Designing a minibinder against the tail completion protein

The target was the tail completion protein, or possibly one domain of it.

Target sequence: MIKLTIDNISYNAPTTNAIMMRVAKLWKKNALQMLRRQGHKATGALANSIKVEWDVNQNRDEWSIELTPNVAYWQYVDSGVDGVSKKYSRETFKFMNTNTKTFSFTNKKPPLSAIMGWLKVKGYQGRNAKGQFISDRSFGFLVQNAIFQRGLKPSYFISKTGNNILKKYSDPIASAVAEDVANIVASFI

Starting binder sequence: MKKYKLIINYPKNPKFLEKLYEKLKPINSELAEEFKKEIEETKNPSKVYRKHLKKLKKELQKR

Folding the sequences together gives this model.
């Protein structure tokens, strides 16, 4: 249950709670759907790792929704990574309040263990020039080198979907907070 | 690790202020009009919002 603090007392905010849960569910759904539409198969690990957190800055009267996948590589999937030989132009998102850094490979390749873990989840197997299956480790090296040279195209599965959500729902959320505040005030009688 | 946040500063949102005024007016019209007037004149709606809620709580708890 989301709470509102008025004069150092915490009150339930049921209208705000309802819309924030809906927004959180929709943001997660849209993030996974965006990956699918871009030809990415969302893994169960990435999908199950997505946490939604609410935070209240009492000094600013701010609510924040945070959607954070609990896998280390998610920022690279969202923002992309420039390769040695290929650079990507990046979009900015007006309604997202984030400081985003452009990631690039310069002298260090992505960790082989991360590449092999990703390939195992995808079920991909590599072949040599004769069409014979090669070891997962050998295939991991091939993919590692390809990613190092070409980088990763930005998916924006968190950032763009979050921007679109805030654009559509910022006013309805503000309205829900006002309703809950008014109901709390009515309870003072 | 960087986190992407959706940030909502609800006292600065015109829909919050409009809705709150509409809901407060039947409770205490005098204080609701006072709130509206102060909000129109302020550069810091969060401060006016917090002050007004404290005032309203005290006024409504007087009996």
């Amino acid at each position: 249950m989301i709470k509102l603090t008025i004069d150092n007392i915490s009150y339930n905010a049921p209208t705000t709670n309802a819309i924030m849960m809906r927004v959180a569910k929709l943001w997660k759904k849209n993030a996974l759907q965006m990956l699918r539409r871009q030809g990415h198969k969302a893994t169960g690990a990435l999908a199950n790792s997505i946490k939604v957190e609410w935070d209240v800055n009492q000094n600013r009267d701010e609510w924040s929704i945070e959607l954070t996948p609990n896998v280390a590589y998610w920022q690279y999937v969202d923002s992309g990574v420039d390769g040695v030989s290929k650079k990507y132009s990046r979009e900015t998102f007006k309604f997202m309040n984030t400081n985003t850094k452009t990631f690039s490979f310069t002298n260090k390749k992505p960790p082989l263990s991360a590449i092999m873990g990703w390939l195992k989840v995808k079920g991909y197997q590599g072949r040599n020039a004769k069409g014979q299956f090669i070891s997962d480790r050998s295939f991991g090296f091939l993919v590692q080198n390809a990613i190092f040279q070409r980088g990763l195209k930005p998916s924006y599965f968190i950032s763009k979907t979050g921007n679109n959500i805030l654009k559509k729902y910022s006013d309805p959320i503000a309205s829900a907070v006002a309703e809950d505040v008014a109901n709390i005030v009515a309870s003072f009688i | 690790m960087k986190k992407y946040k959706l940030i909502i500063n609800y006292p600065k949102n015109p829909k919050f202020l409009e809705k709150l005024y509409e809901k407060l007016k039947p409770i205490n019209s005098e204080l609701a009009e006072e709130f509206k007037k102060e909000i129109e004149e302020t550069k810091n709606p969060s401060k006016v919002y917090r002050k007004h809620l404290k005032k309203l709580k005290k006024e409504l708890q007087k009996r």

All structures and binding effects here were computed rather than measured, and they may be mistaken.

The first design made two binder edits, K2->H and Y10->F. Both sat in loops, where K2 hydrogen-bonded to the backbone of target Q75 and Y10 lay against target D61, W63 and V177. Set against the starting design, this variant was predicted to be a much weaker binder. H2 touched target K101 instead, while F10 kept W63 and V177 and traded D61 for A174. The lost hydrogen bond may have mattered, but the pair could not show which edit was responsible.

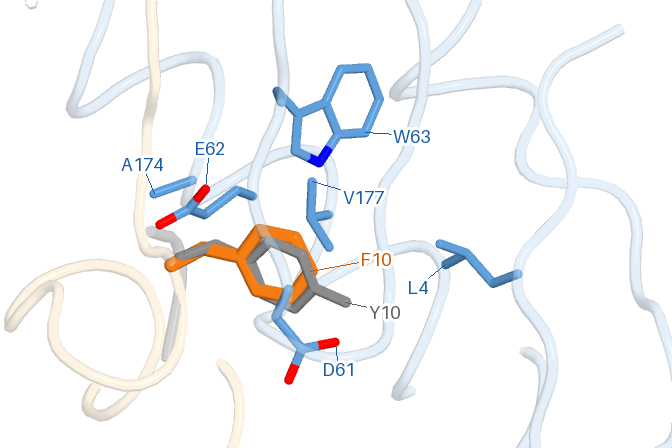
Y10->F beside target D61, W63, A174 and V177, with the old side chain gray, the new one orange and target residues blue. In every panel, a dashed line is a polar contact in that particular model; a bond that most other predictions lack is treated as absent in the text.

Next came K23->L in the binder's first helix, where the lysine touched target A182. The prediction was an improvement, and this design became the current lead. L23 reached target A178 and E179 as well as A182. Leucine probably made a better cover for this alanine-rich helix face than a flexible, charged side chain did.

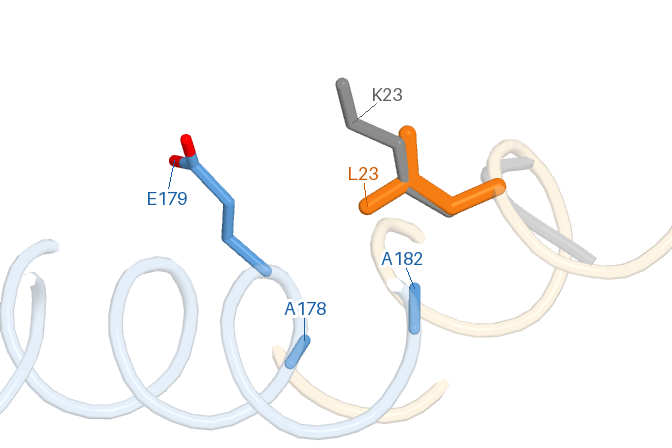
K23->L with target A178, E179 and A182.

M1->Q was then paired with K57->P. Binder M1, at the start of the chain, only grazed target Q75, and K57, in the third helix, rested on target F188. With these edits, the binder was expected to grip the target less well than the current lead. Q1 brushed target V71, and P57 still met F188. Proline lacks a backbone NH and may have strained the helix, though it was not tested alone.

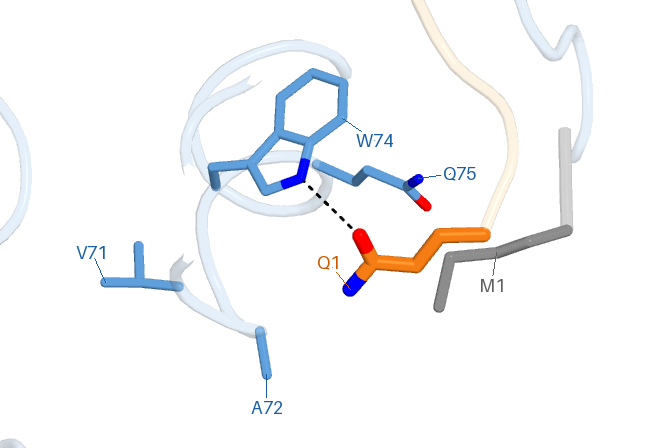
M1->Q near target V71, A72, W74 and Q75.

Another design combined Y10->L and K54->H. In the current lead, binder Y10 contacted target W63 and V177, and K54, in the third helix, formed a salt bridge with target D7. Predicted binding fell sharply. L10 kept both contacts and added target A174, while H54 hydrogen-bonded to D7. Losing an aromatic ring, a charge pair or both could account for the drop.

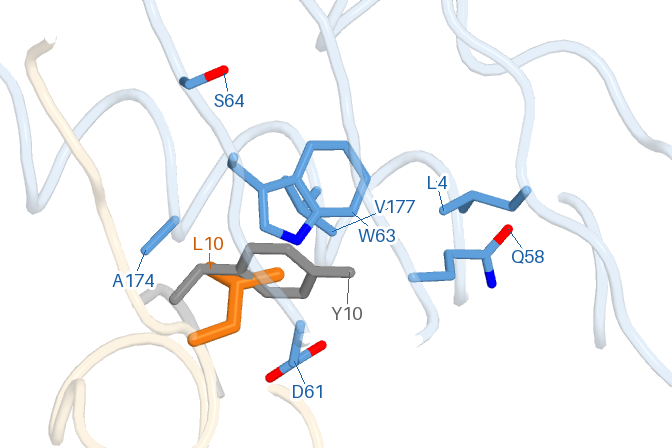
Y10->L among target D61, W63, A174 and V177.

The edit F16->E changed a first-helix residue that lay across target A174, V177 and A178. This variant was modelled as a far weaker binder than the current lead. No reliable binding arrangement emerged, so its contacts could not be described. A carboxylate is costly to bury, and it probably could not replace a phenyl ring on this nonpolar patch.

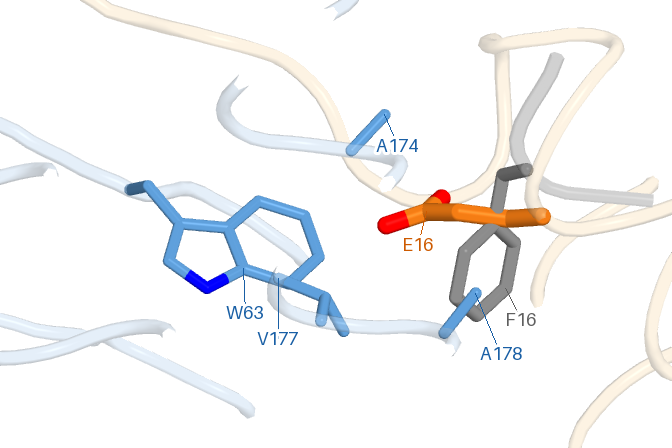
F16->E with target W63, A174, V177 and A178.

In the binder's third helix, L53->N replaced a leucine nestled against target I6 and V181. The computed result was a large step back from the current lead. N53 scarcely reached I6 and no longer met V181, while binder K57 lost target F188 and binder L60 lost target I189. A shorter, polar side chain apparently left this hydrophobic site poorly filled.

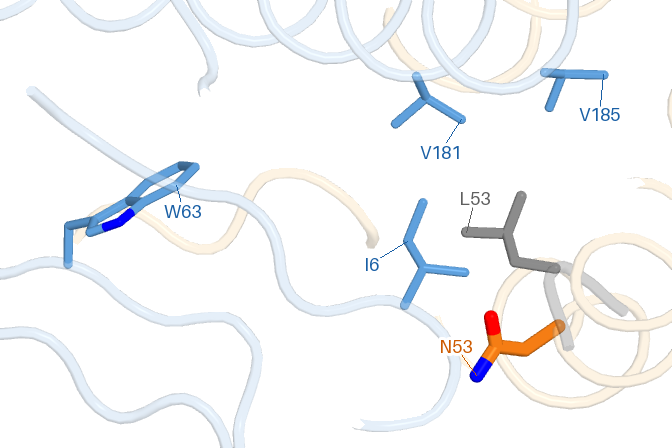
L53->N with target I6, W63, V181 and V185.

The same leucine, with its contacts to target I6 and V181, was next edited as L53->K. The binder was predicted to hold the target much less firmly. K53 hydrogen-bonded to the backbone of target T5 and formed a salt bridge with target D61, while binder R50 lost its own bridge to D61. Both substitutions suggested that this position needed nonpolar bulk, which new polar contacts did not replace.

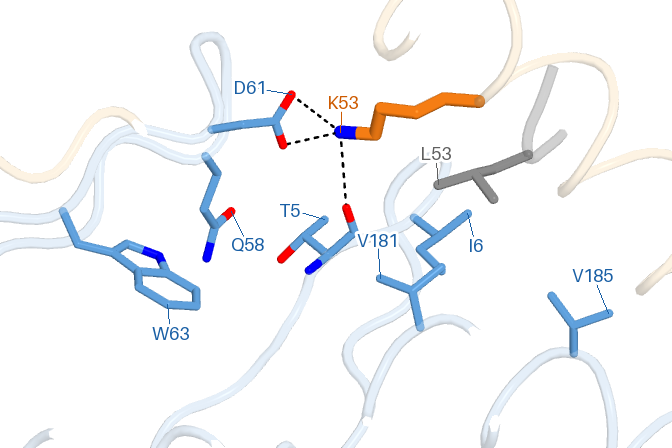
L53->K with target T5, I6, D61 and V181.

Y4->W and L60->F were tried together. Y4, on the binder's strand, touched target W74, M96 and T98 and hydrogen-bonded to S79; L60, in the third helix, covered target V185, F188 and I189. Computed binding was greatly reduced. W4 shifted to target Q75, D78, I158 and S159 without that hydrogen bond, and F60 lost V185. Either larger side chain may have fitted poorly.

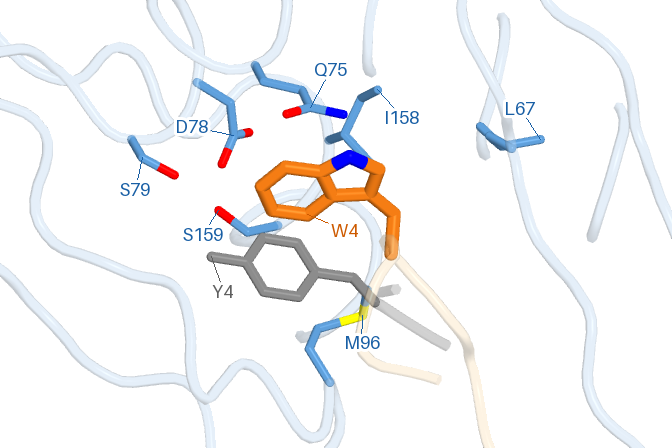
Y4->W among target Q75, D78, S79, M96, I158 and S159.

The following design joined Y10->F with L24->F. Binder Y10 lay on target W63 and V177, and L24, in the first helix, touched target V185. Against the current lead, this variant was predicted to be a roughly equivalent binder. F10 kept its partners and added target D61. F24 made no lasting contact, but binder L23 picked up V185. The tyrosine hydroxyl thus seemed dispensable, which cast suspicion on K2->H in the first design, although the backgrounds differed.

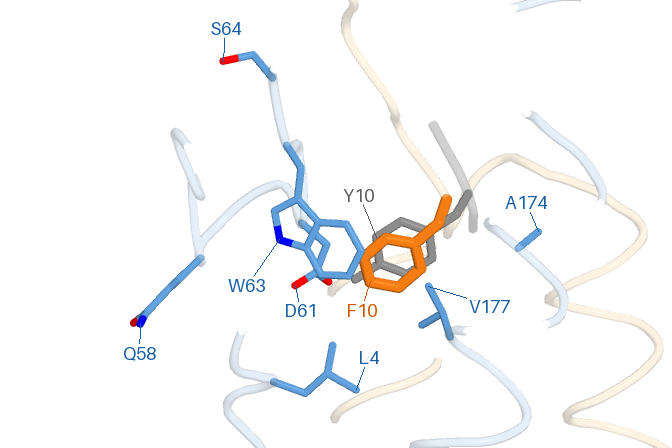
Y10->F with target D61, W63 and V177.

P11->T was then combined with L23->I. In the current lead, the binder's loop residue P11 had no stable target contact, while L23 touched target A178, E179 and A182. The prediction showed essentially no change. T11 reached target D61, and I23 kept both alanines but lost E179. Either branched hydrocarbon seemed able to cover the alanines.

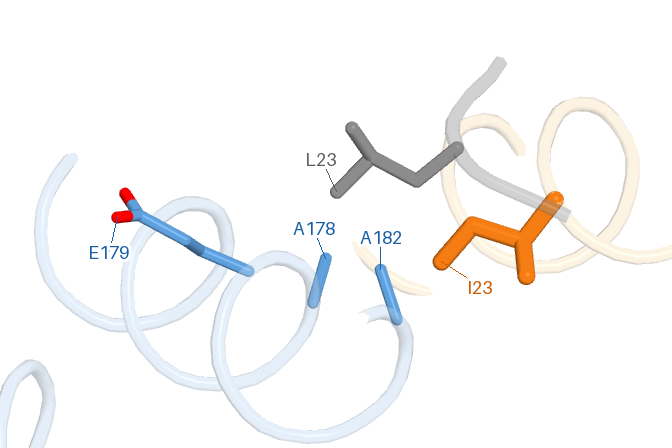
L23->I with target A178, E179 and A182.

The single edit P11->D replaced that same proline, which lacked a regular partner on the target. The binder's modelled grip stayed about the same. D11 sat near the like charge of target D61, with no evident net penalty. Perhaps the loop was exposed enough for water to screen the repulsion.

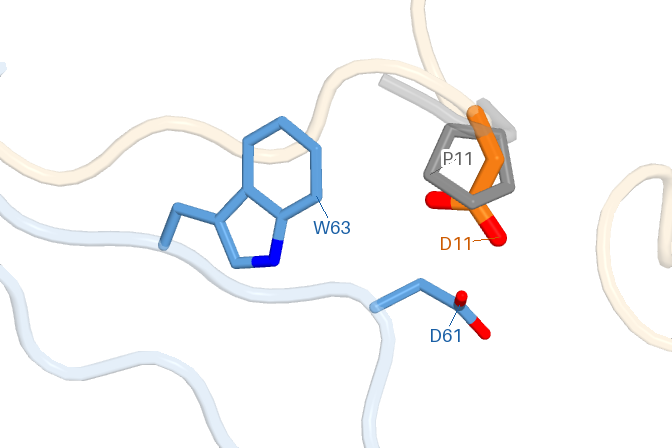
P11->D near target D61 and W63.

K19->L altered a first-helix lysine that rested on target S175 and A178. Predicted binding was practically unchanged. L19 touched the same two residues, so leucine apparently offered little here beyond what the lysine's hydrocarbon stem already supplied.

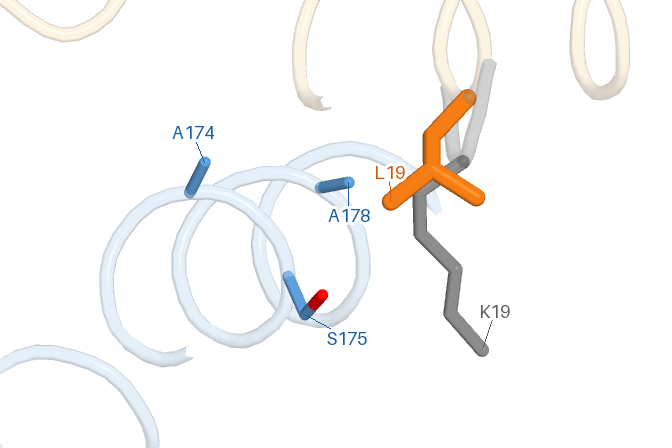
K19->L with target A174, S175 and A178.

The next design carried L31->I, in the binder's second helix, and K43->D, in a loop. Neither original residue made a persistent contact with the target. This variant was predicted to be a stronger binder and became the current lead, retaining L23. The new residues also stayed off the target. Elsewhere, binder I8 gained target W63, N9 hydrogen-bonded to the backbone of target R60, and Y10 paired its backbone with target D61, while I8 lost target I173 and N13 lost a bond to target S170. An indirect effect on the binder's fold was possible, but the contacts did not explain the gain or assign it to either edit.

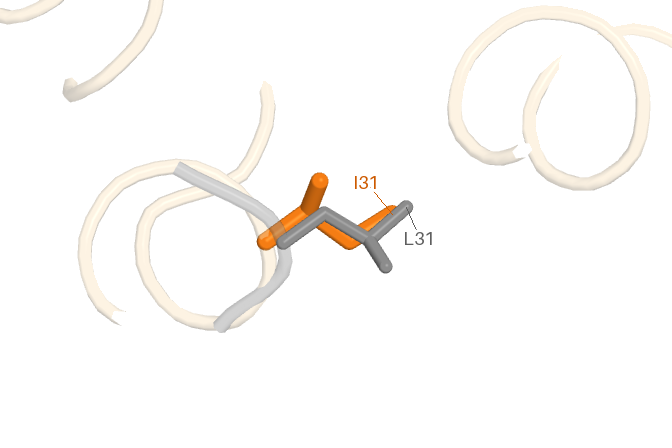
L31->I, with no target residue near enough to draw.

In this new background, K54->F replaced a binder lysine that leaned on target D7. The computed outcome was a regression from the current lead. F54 still touched D7, and binder K57 formed a salt bridge to it, but binder M1, K3 and Y4 lost target N70, T68 and P69, respectively. A nonpolar ring probably suited the acidic neighbor less well than lysine, in line with the earlier decline when K54->H was one of two edits.

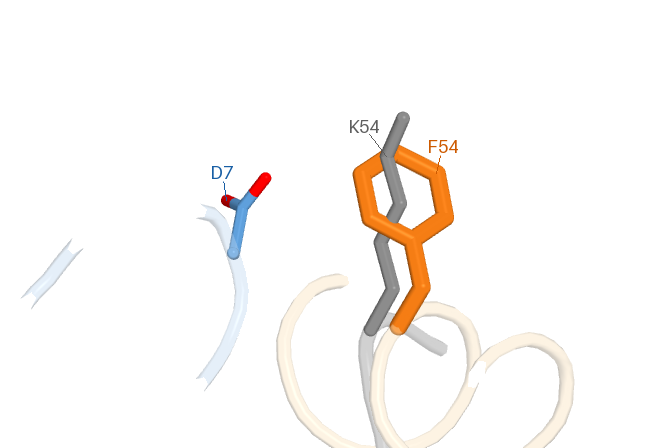
K54->F beside target D7.

K5->Q was paired with L24->F. K5, on the binder's strand, touched target E66, and L24 touched target V185. The binder was expected to grip about as well as the current lead. Q5 kept E66, suggesting that the charge was not essential. F24 again made no lasting contact, and binder L23 again took up V185, possibly compensating.

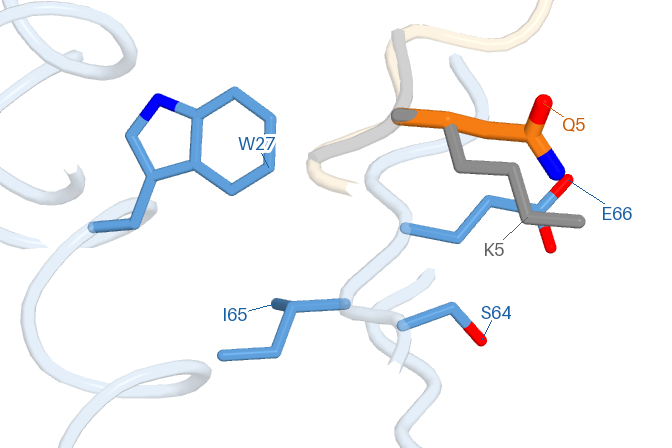
K5->Q with target W27, S64, I65 and E66.

The best design overall carried K23->L, L31->I and K43->D. It was predicted to bind far better than the starting design, with a confidently modelled interface.

Final binder sequence: MKKYKLIINYPKNPKFLEKLYELLKPINSEIAEEFKKEIEETDNPSKVYRKHLKKLKKELQKR

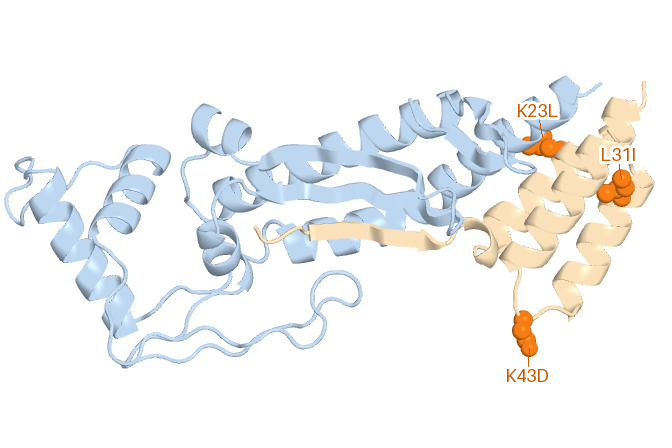
The final complex, with the target pale blue, the binder pale orange and side chains that differ from the start shown as orange spheres.

For this target, the predictions favored a binder that paired a strand with the target's strand and covered the nearby helix with nonpolar side chains. Binder Y4, L6, I8 and Y10 made backbone hydrogen bonds to target L67, I65, W63 and D61, respectively. The clearest side-chain preferences were for the binder's F16, over target A174, V177 and A178, and its L53, against target I6 and V181. Binder position 23 favored leucine, and apparently accepted isoleucine, over target A182, while position 10 accepted either tyrosine or phenylalanine. At the acidic edge, lysine was preferred at binder position 54 beside target D7, and binder R50 paired with target D61. Binder positions 5, 11, 19 and 24 tolerated the changes tried, and I31 and D43 were worth keeping together despite lying off the interface.

The predictions argued most clearly against polar or charged replacements at binder positions 16 and 53, and against phenylalanine at 54. On the weaker evidence of paired edits, they also discouraged histidine at 2, leucine at 10, proline at 57 and larger side chains at 4 and 60.